Designing a minibinder against a bacterial DUF7660 protein

Our target is a bacterial DUF7660 domain-containing protein, represented by this sequence: MDLNDTGAVKNREDLAAYVRALAEESATPPDYWENVDLPRYLEAMSSWIGSMDGWARNQGRELPEQPTWSLVADILRAACVYE

We start from a 94-residue minibinder: ETAAERIIRKARKIAKAIEEEPHLTAKHRAKLLNYALGEGAYQKIIKEVKDEKEKKLARELWNEIMELVSKADELSKEEFVKKLEEILDKYEKQ

Predicted structure:
């Protein structure tokens, strides 16, 4: 599974596979990961969730009232690179 | 580290990620930059900056990056990375 193709995550099984792949990448994180430990990753996730309406608007989109499976993948991926 | 320097550092990491990911579409390249440097991230970077010259430089740099992101669908991966690096090099020399 391509970790940047979060739009391909469409159901519970896809998300589980996505998180497994993310866990594998986190064991030897590429240099572009900003958040390489659990406290930093969770803090980044929290901060990005709080501002993700801006991210959606930058793409001409509105956030759904309920998260889709792919939106959960977006949150997880953004937390890797958001400071 | 100035705001512009911080934007450059973040963008260079993403450029490297783009080069290392052979399957990224133009949409996905834009997506990575929007995760890291979208409006929310930009506002956070400049929030505490008081120097007007620093703010102006950061704004100009950020605008160029976002303009490039808006054209991602028109460019190959190699063209996109090359143009991004050119923008970053221009502002790093200032």
């Amino acid at each position: 599974m391509d970790l940047n193709d979060t739009g391909a995550v469409k159901n519970r099984e896809d998300l589980a596979a996505y998180v497994r792949a993310l866990a594998e990448e986190s064991a030897t994180p590429p240099d572009y990961w900003e958040n390489v430990d659990l406290p930093r990753y969770l803090e980044a996730m929290s901060s990005w969730i709080g501002s993700m309406d801006g991210w959606a608007r930058n793409q001409g989109r509105e956030l759904p009232e309920q998260p889709t499976w792919s939106l959960v993948a977006d949150i997880l991926r953004a937390a890797c690179v958001y400071e | 580290e100035t705001a512009a320097e911080r934007i450059i550092r973040k963008a260079r990491k993403i450029a490297k990620a783009i080069e290392e990911e052979p399957h990224l579409t133009a949409k996905h390249r834009a997506k990575l930059l929007n995760y890291a440097l979208g409006e929310g991230a930009y506002q956070k970077i400049i929030k505490e900056v008081k120097d007007e010259k620093e703010k102006k430089l950061a704004r100009e740099l950020w605008n160029e990056i976002m303009e490039l992101v808006s054209k991602a669908d028109e460019l190959s991966k190699e063209e996109f990375v090359k143009k991004l690096e050119e923008i970053l090099d221009k502002y790093e020399k200032q």

All structures and binding effects here are evaluated in silico with a model, not measured.

Let's look at the site. Helix 1 of the binder lies against target Y32 and makes salt bridges to target D31, E34 and E83. Helix 2 sets binder Y35 among target W48, W55, D74, R77 and A78. The start of that helix and the loop before it meet the target's N-terminal end, while helix 3 reaches target Y82 and E83. Every mutation is in the binder, and each design is built on the best design so far and compared with it.

We begin with K31S+A41M, and predicted binding is essentially unchanged. In helix 2, serine gives up the lysine's hydrogen bond to target T6 and its salt bridge to target D74. In helix 3, methionine rests on target Y82 as alanine did. Binder R6 also loses its bridge to target E83. Either these polar links matter little or the methionine offsets their loss. We keep the starting design.

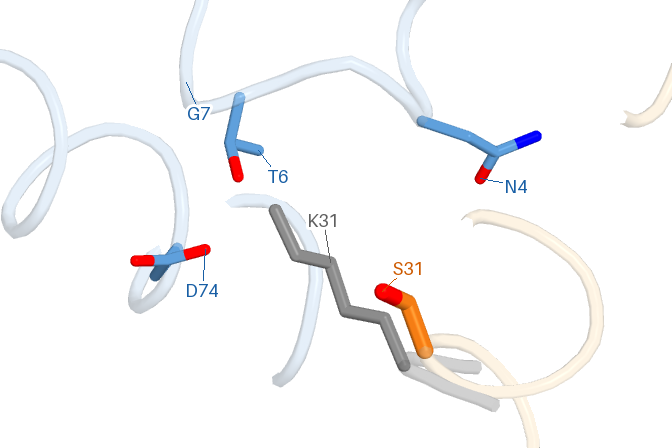
K31S near target N4, T6, G7 and D74, with the old side chain in gray, the new one in orange and target residues in blue. Dashes in these pictures mark polar contacts in a single prediction; some don't hold up in repeat predictions, and the text doesn't count them.

E21S+Y35Q is predicted to impair binding. Binder E21, in the loop, sat near the like charge of target E25, while binder Y35 lay against both target tryptophans and hydrogen-bonded to target D74. The variant cannot be placed reliably, so we have no new contacts to read. Trading a large ring for a polar amide is the likelier cause.

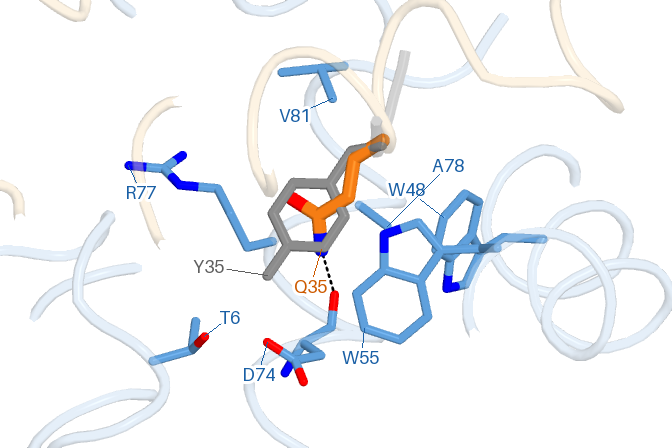
Y35Q among target T6, W48, W55, D74, R77, A78 and V81.

With A17R+A36E, predicted affinity decreases. These alanines, in helices 1 and 2, touched target Y32 and V81 respectively, and the model finds no convincing arrangement for the variant. Long, charged side chains may be hard to accommodate against such surfaces, though either mutation could be responsible.

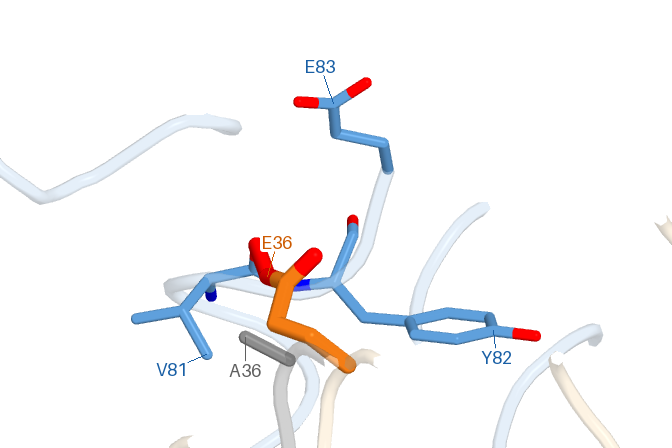
A36E beside target V81, Y82 and E83.

Next is R6D, which leaves predicted binding about the same. A salt bridge from helix 1 to target E83 becomes a pairing of like charges. Elsewhere, binder K10 settles against that glutamate, binder K31 hydrogen-bonds to the backbone of target N4, and binder E20 nears the like charge of target D31. The original bridge seems dispensable.

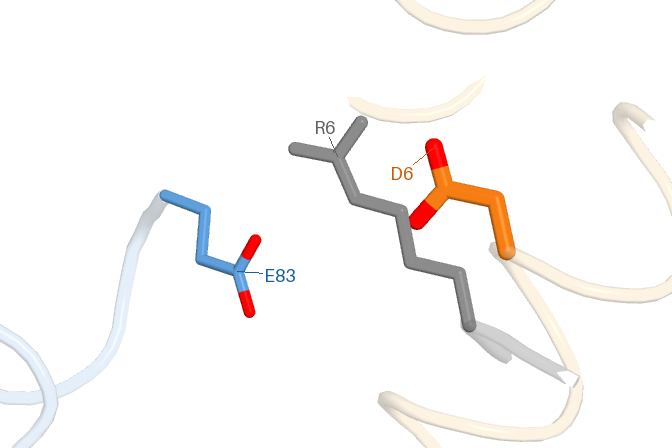
R6D beside target E83.

For Y35M, predicted affinity holds roughly steady. Methionine keeps the contacts with target W48, D74, R77 and A78, but loses target W55 and the hydrogen bond. Binder K31 now reaches target W55 and binder L32 meets target V81, while binder H28 stops leaning on target N4. A flexible hydrophobic chain can apparently stand in for tyrosine, which suggests that the hydroxyl is not essential.

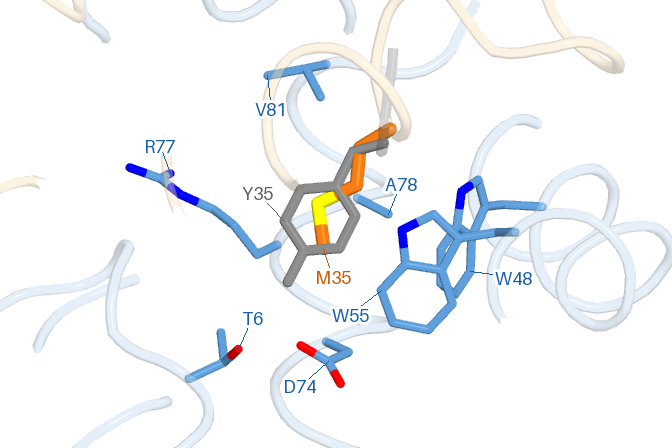
Y35M among target T6, W48, W55, D74, R77, A78 and V81.

R6A+E20L makes no appreciable difference to predicted binding. Alanine removes the salt bridge to target E83, and binder position 20, also in helix 1, has no lasting target contact as either glutamate or leucine. That agrees with what the charge reversal at position 6 suggested.

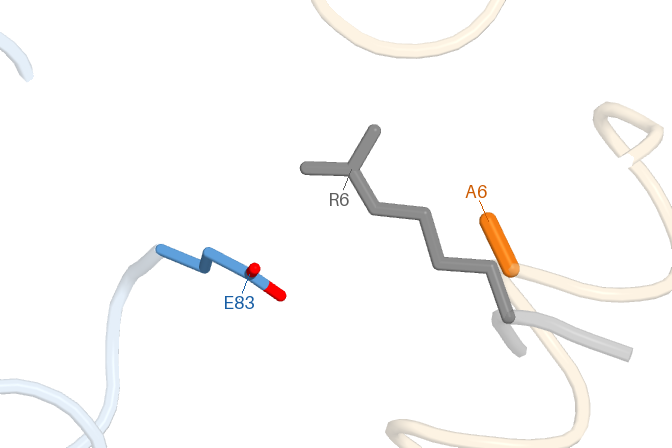
R6A beside target E83.

Now take A17M: predicted binding is about unchanged. Methionine lies against target Y32 just as alanine did, and binder H28 slips off target N4. So this position tolerates a longer, flexible side chain, with no evident benefit from the extra atoms.

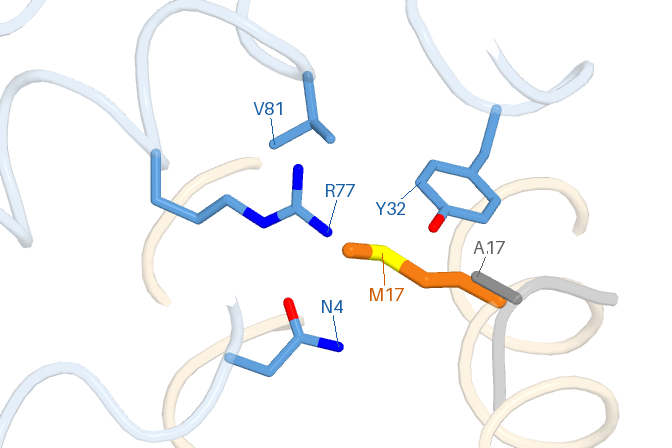
A17M near target N4, Y32, R77 and V81.

K10E+A17I is predicted to impair binding severely. Binder K10, in helix 1, only grazed target E34, V81 and E83, and the variant has no dependable bound structure. Glutamate would bring negative charge toward two acids. Isoleucine, which branches next to the backbone, may crowd target Y32 where methionine could bend away. We cannot separate the two, and the starting design remains our reference.

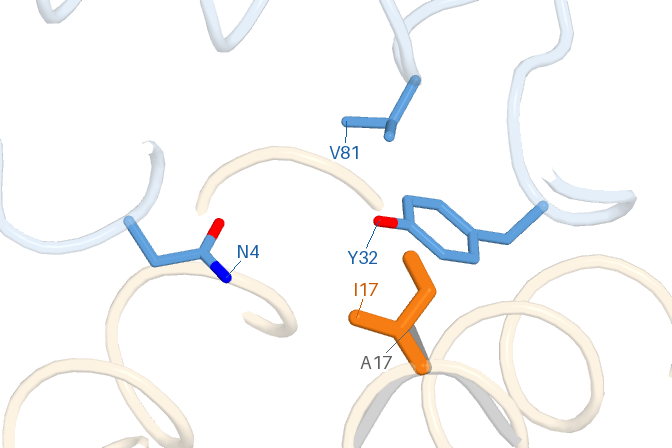
A17I near target N4, Y32 and V81, with the variant laid onto the earlier design's pose.

With H28G+Y35F, predicted affinity increases greatly. Phenylalanine keeps all of the tyrosine's packing partners and adds target T6, giving up the hydrogen bond to target D74. Glycine, earlier in helix 2, largely surrenders the histidine's hold on target N4 and D5. Around them, binder T25 gains a backbone hydrogen bond to target D2, binder K10 bridges to target E34, and binder K13 meets target D31. Binder R9 loses target E83, and binder L24 leaves target N4.

Perhaps the plain ring suits the tryptophan-lined pocket while glycine lets the loop settle, but neither mutation can take the credit alone. We carry both forward in the best design so far.

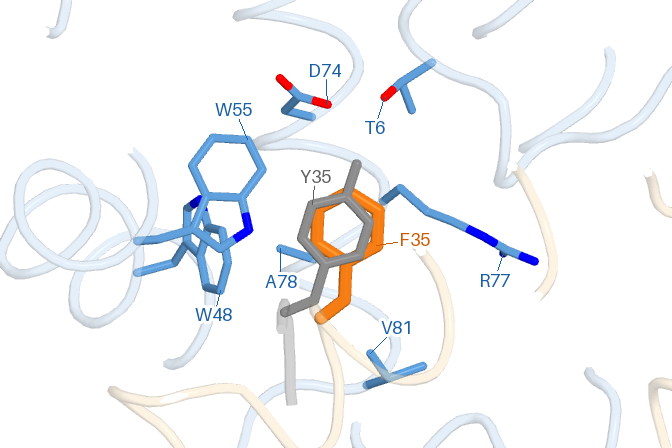
Y35F among target T6, W48, W55, D74, R77, A78 and V81.

On that background, I14D sharply reduces predicted binding. Both side chains only brush target Y32, and the small shifts elsewhere, with the binder's loop gaining contacts and its K13 and K44 losing some, don't explain the drop. One possibility is that this helix 1 isoleucine supports the binder's own fold, where a buried charge would be costly.

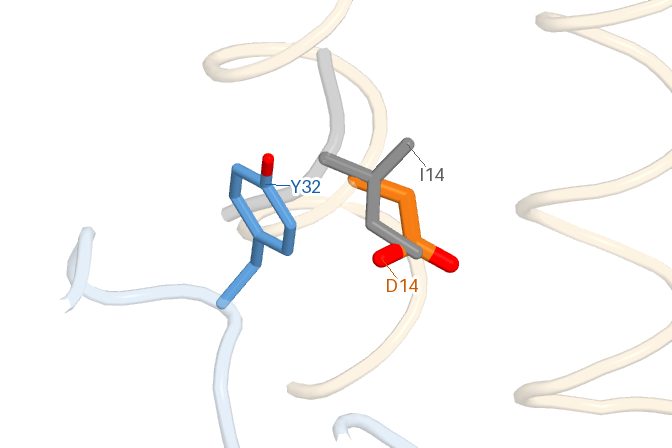
I14D beside target Y32.

For R6K+L32N, predicted affinity decreases steeply. Lysine preserves the salt bridge to target E83. In helix 2, however, leucine touched both target N4 and Y32, and asparagine keeps only the first. Since binder position 6 has been so tolerant, the lost hydrophobic contact is the more plausible cause.

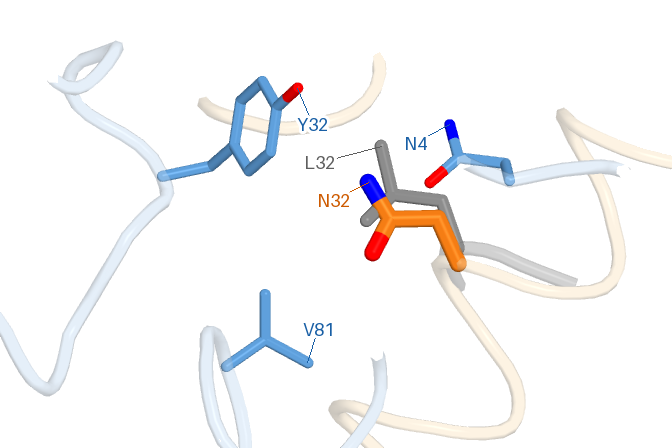
L32N near target N4, Y32 and V81.

L32R, on its own, is predicted to impair binding greatly. Where leucine fitted against target N4 and Y32, arginine leaves the model unsure how the proteins meet. This time the position is isolated, and together with the asparagine result it suggests a need for a nonpolar side chain of moderate size.

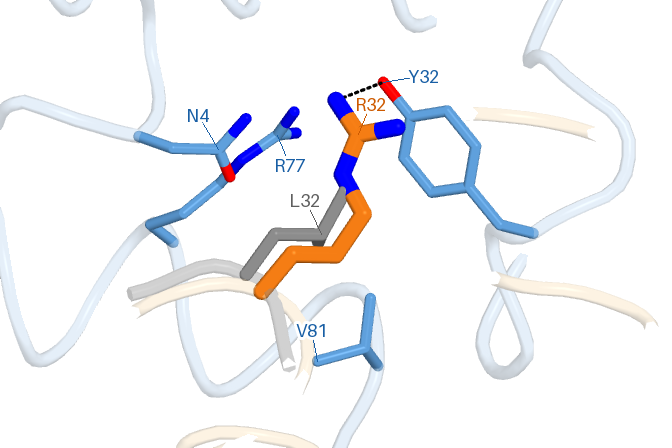
L32R near target N4, Y32, R77 and V81.

L24F is predicted to improve binding. This loop residue shifts its contact from target D2 to target N4, while binder T25 closes onto target D2 and binder L32 gains target V81. The larger ring seems to seat the loop and its neighbours more snugly. L24F joins H28G+Y35F in the best design so far.

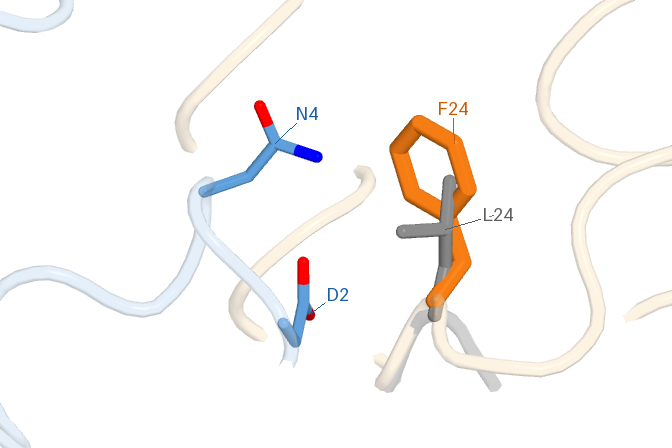
L24F beside target D2 and N4.

With G28T+F35I, predicted binding is greatly reduced. Isoleucine keeps target W48 and A78 and adds V81, but loses target W55, D74 and R77. Threonine presses against target N4 and D5, and although binder H23 picks up target D2, binder T25 loses its hydrogen bonds and packing there. A poorly filled pocket and a displaced loop could both contribute.

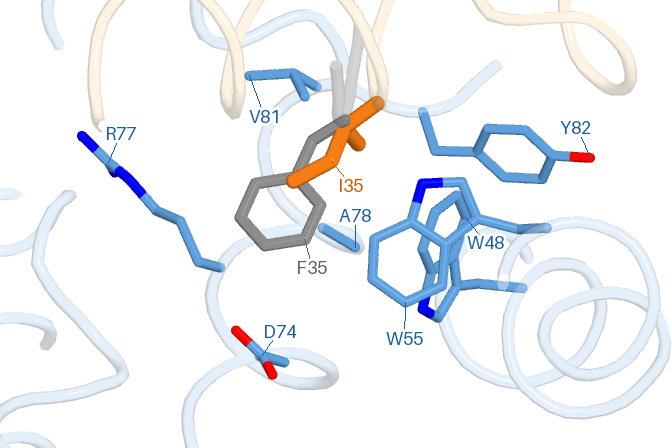
F35I among target W48, W55, D74, R77, A78, V81 and Y82.

K31A+F35M lowers predicted affinity. Alanine drops the links to target T6 and D74, and methionine falls short of target W55. Similar changes were tolerated separately in the starting design, but recall that binder K31 covered target W55 when methionine was at position 35. Alanine cannot do that. Methionine may also simply be a poorer substitute for phenylalanine than for tyrosine.

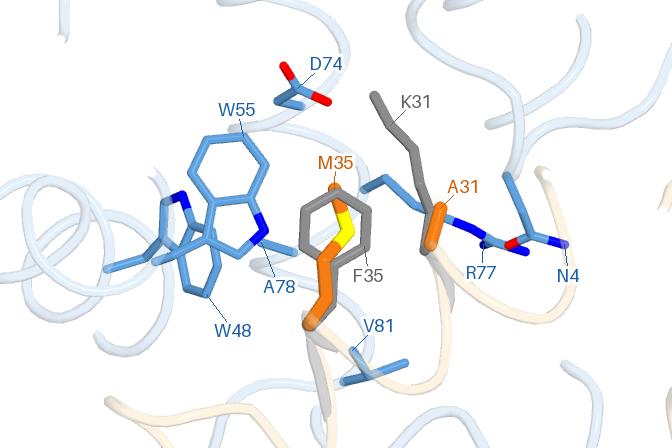
K31A+F35M near target N4, W48, W55, D74, R77, A78 and V81.

For A17G+H23N, predicted binding is improved. The mutated residues themselves tell us little: glycine has less contact with target Y32 than alanine had, and loop position 23 still only skims target M1 and D2. But binder E21 now lies against target Y32 and hydrogen-bonds to it, and binder K16 bridges to target D31. Removing a methyl group may allow that approach, though the asparagine could matter too. Both mutations go forward.

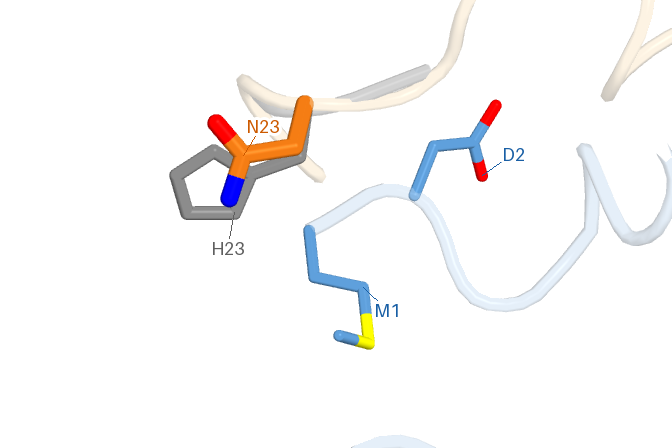
H23N beside target M1 and D2.

With E21R+K44Y, predicted affinity falls a long way. Arginine removes the like-charge pairing with target E25, but also the hydrogen bond and close contact with target Y32. In helix 3, tyrosine still touches target E83, yet loses the lysine's hydrogen bond to that backbone and its contact with target Y82. New contacts from binder K31 to target N4 and binder F35 to target T6 apparently don't compensate.

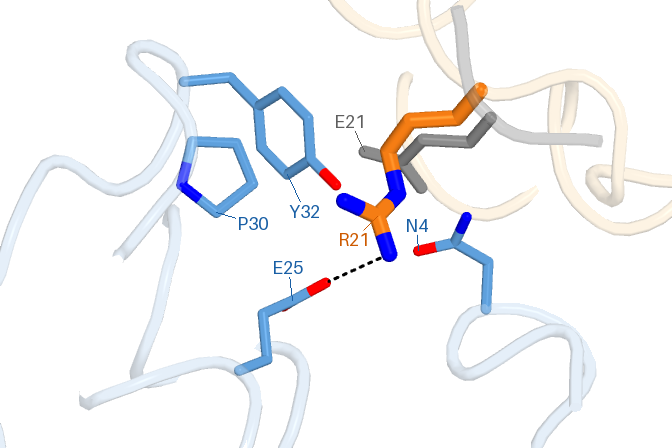
E21R near target N4, E25, P30 and Y32.

N34S+F35D is predicted to impair binding severely. Serine loses only a glancing contact from helix 2 to target W55, whereas aspartate keeps just target A78 from the whole pocket. Binder K31 also loses its hydrogen bond to target T6, and binder L32 leaves target N4. The aspartate probably does most of the harm, placing a small, charged group among tryptophans and near target D74.

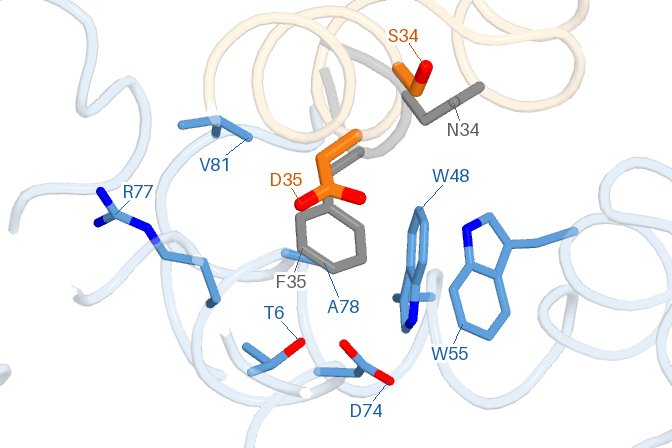
N34S+F35D near target T6, W48, W55, D74, R77, A78 and V81.

With K10F+K27P, predicted binding is much reduced. Phenylalanine touches target E34 and E83 but cannot replace the lysine's salt bridges to them. Binder position 27 hardly meets target D5 before or after, but proline lacks a backbone hydrogen-bond donor and could distort helix 2. Either effect might account for the loss, and we keep neither mutation.

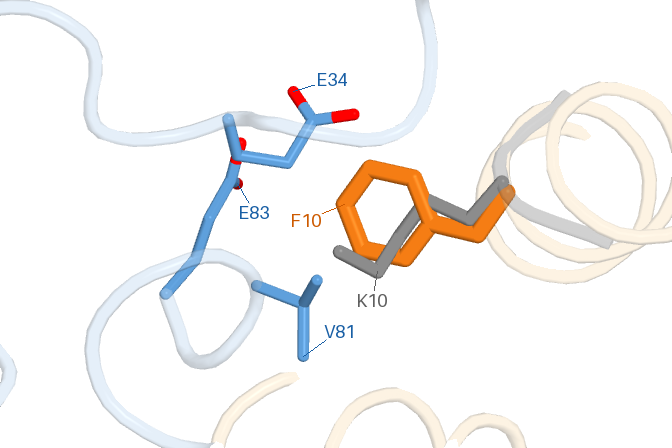
K10F near target E34, V81 and E83.

The best design overall is therefore A17G+H23N+L24F+H28G+Y35F, with a confidently modelled interface and predicted binding far better than at the start. Here is its sequence: ETAAERIIRKARKIAKGIEEEPNFTAKGRAKLLNFALGEGAYQKIIKEVKDEKEKKLARELWNEIMELVSKADELSKEEFVKKLEEILDKYEKQ

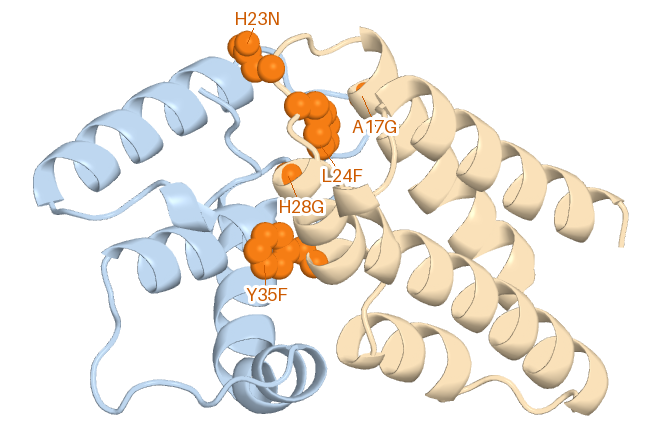
The whole final complex, with the target in pale blue, the binder in pale orange and the side chains that differ from the start as orange spheres.

So what does this target want from a binder? The predictions favor a hydrophobic centre on helix 2. Phenylalanine at binder position 35 fills the pocket of target W48, W55, D74, R77 and A78, and leucine at position 32 spans target N4, Y32 and V81. Methionine does about as well as tyrosine at 35, but designs with glutamine, isoleucine or aspartate there lose predicted affinity, as do those with asparagine or arginine at 32.

Around that centre, the predictions favor a closely seated loop, with binder F24 on target N4, binder T25 hydrogen-bonded to target D2, and binder E21 on target Y32. Glycines at binder positions 17 and 28 accompany that fit, although each arrives with a second mutation. They also favor keeping lysines at binder positions 10, 13 and 16 opposite the target's acidic D31, E34 and E83, and at 31 and 44 beside target D74 and the target's C-terminus. The charge at binder position 6 appears to matter little.

Finally, the predictions argue against aspartate in place of binder I14 and, less directly because the mutations come in pairs, against an acid at 10 or 36, arginine or isoleucine at 17, and proline in helix 2.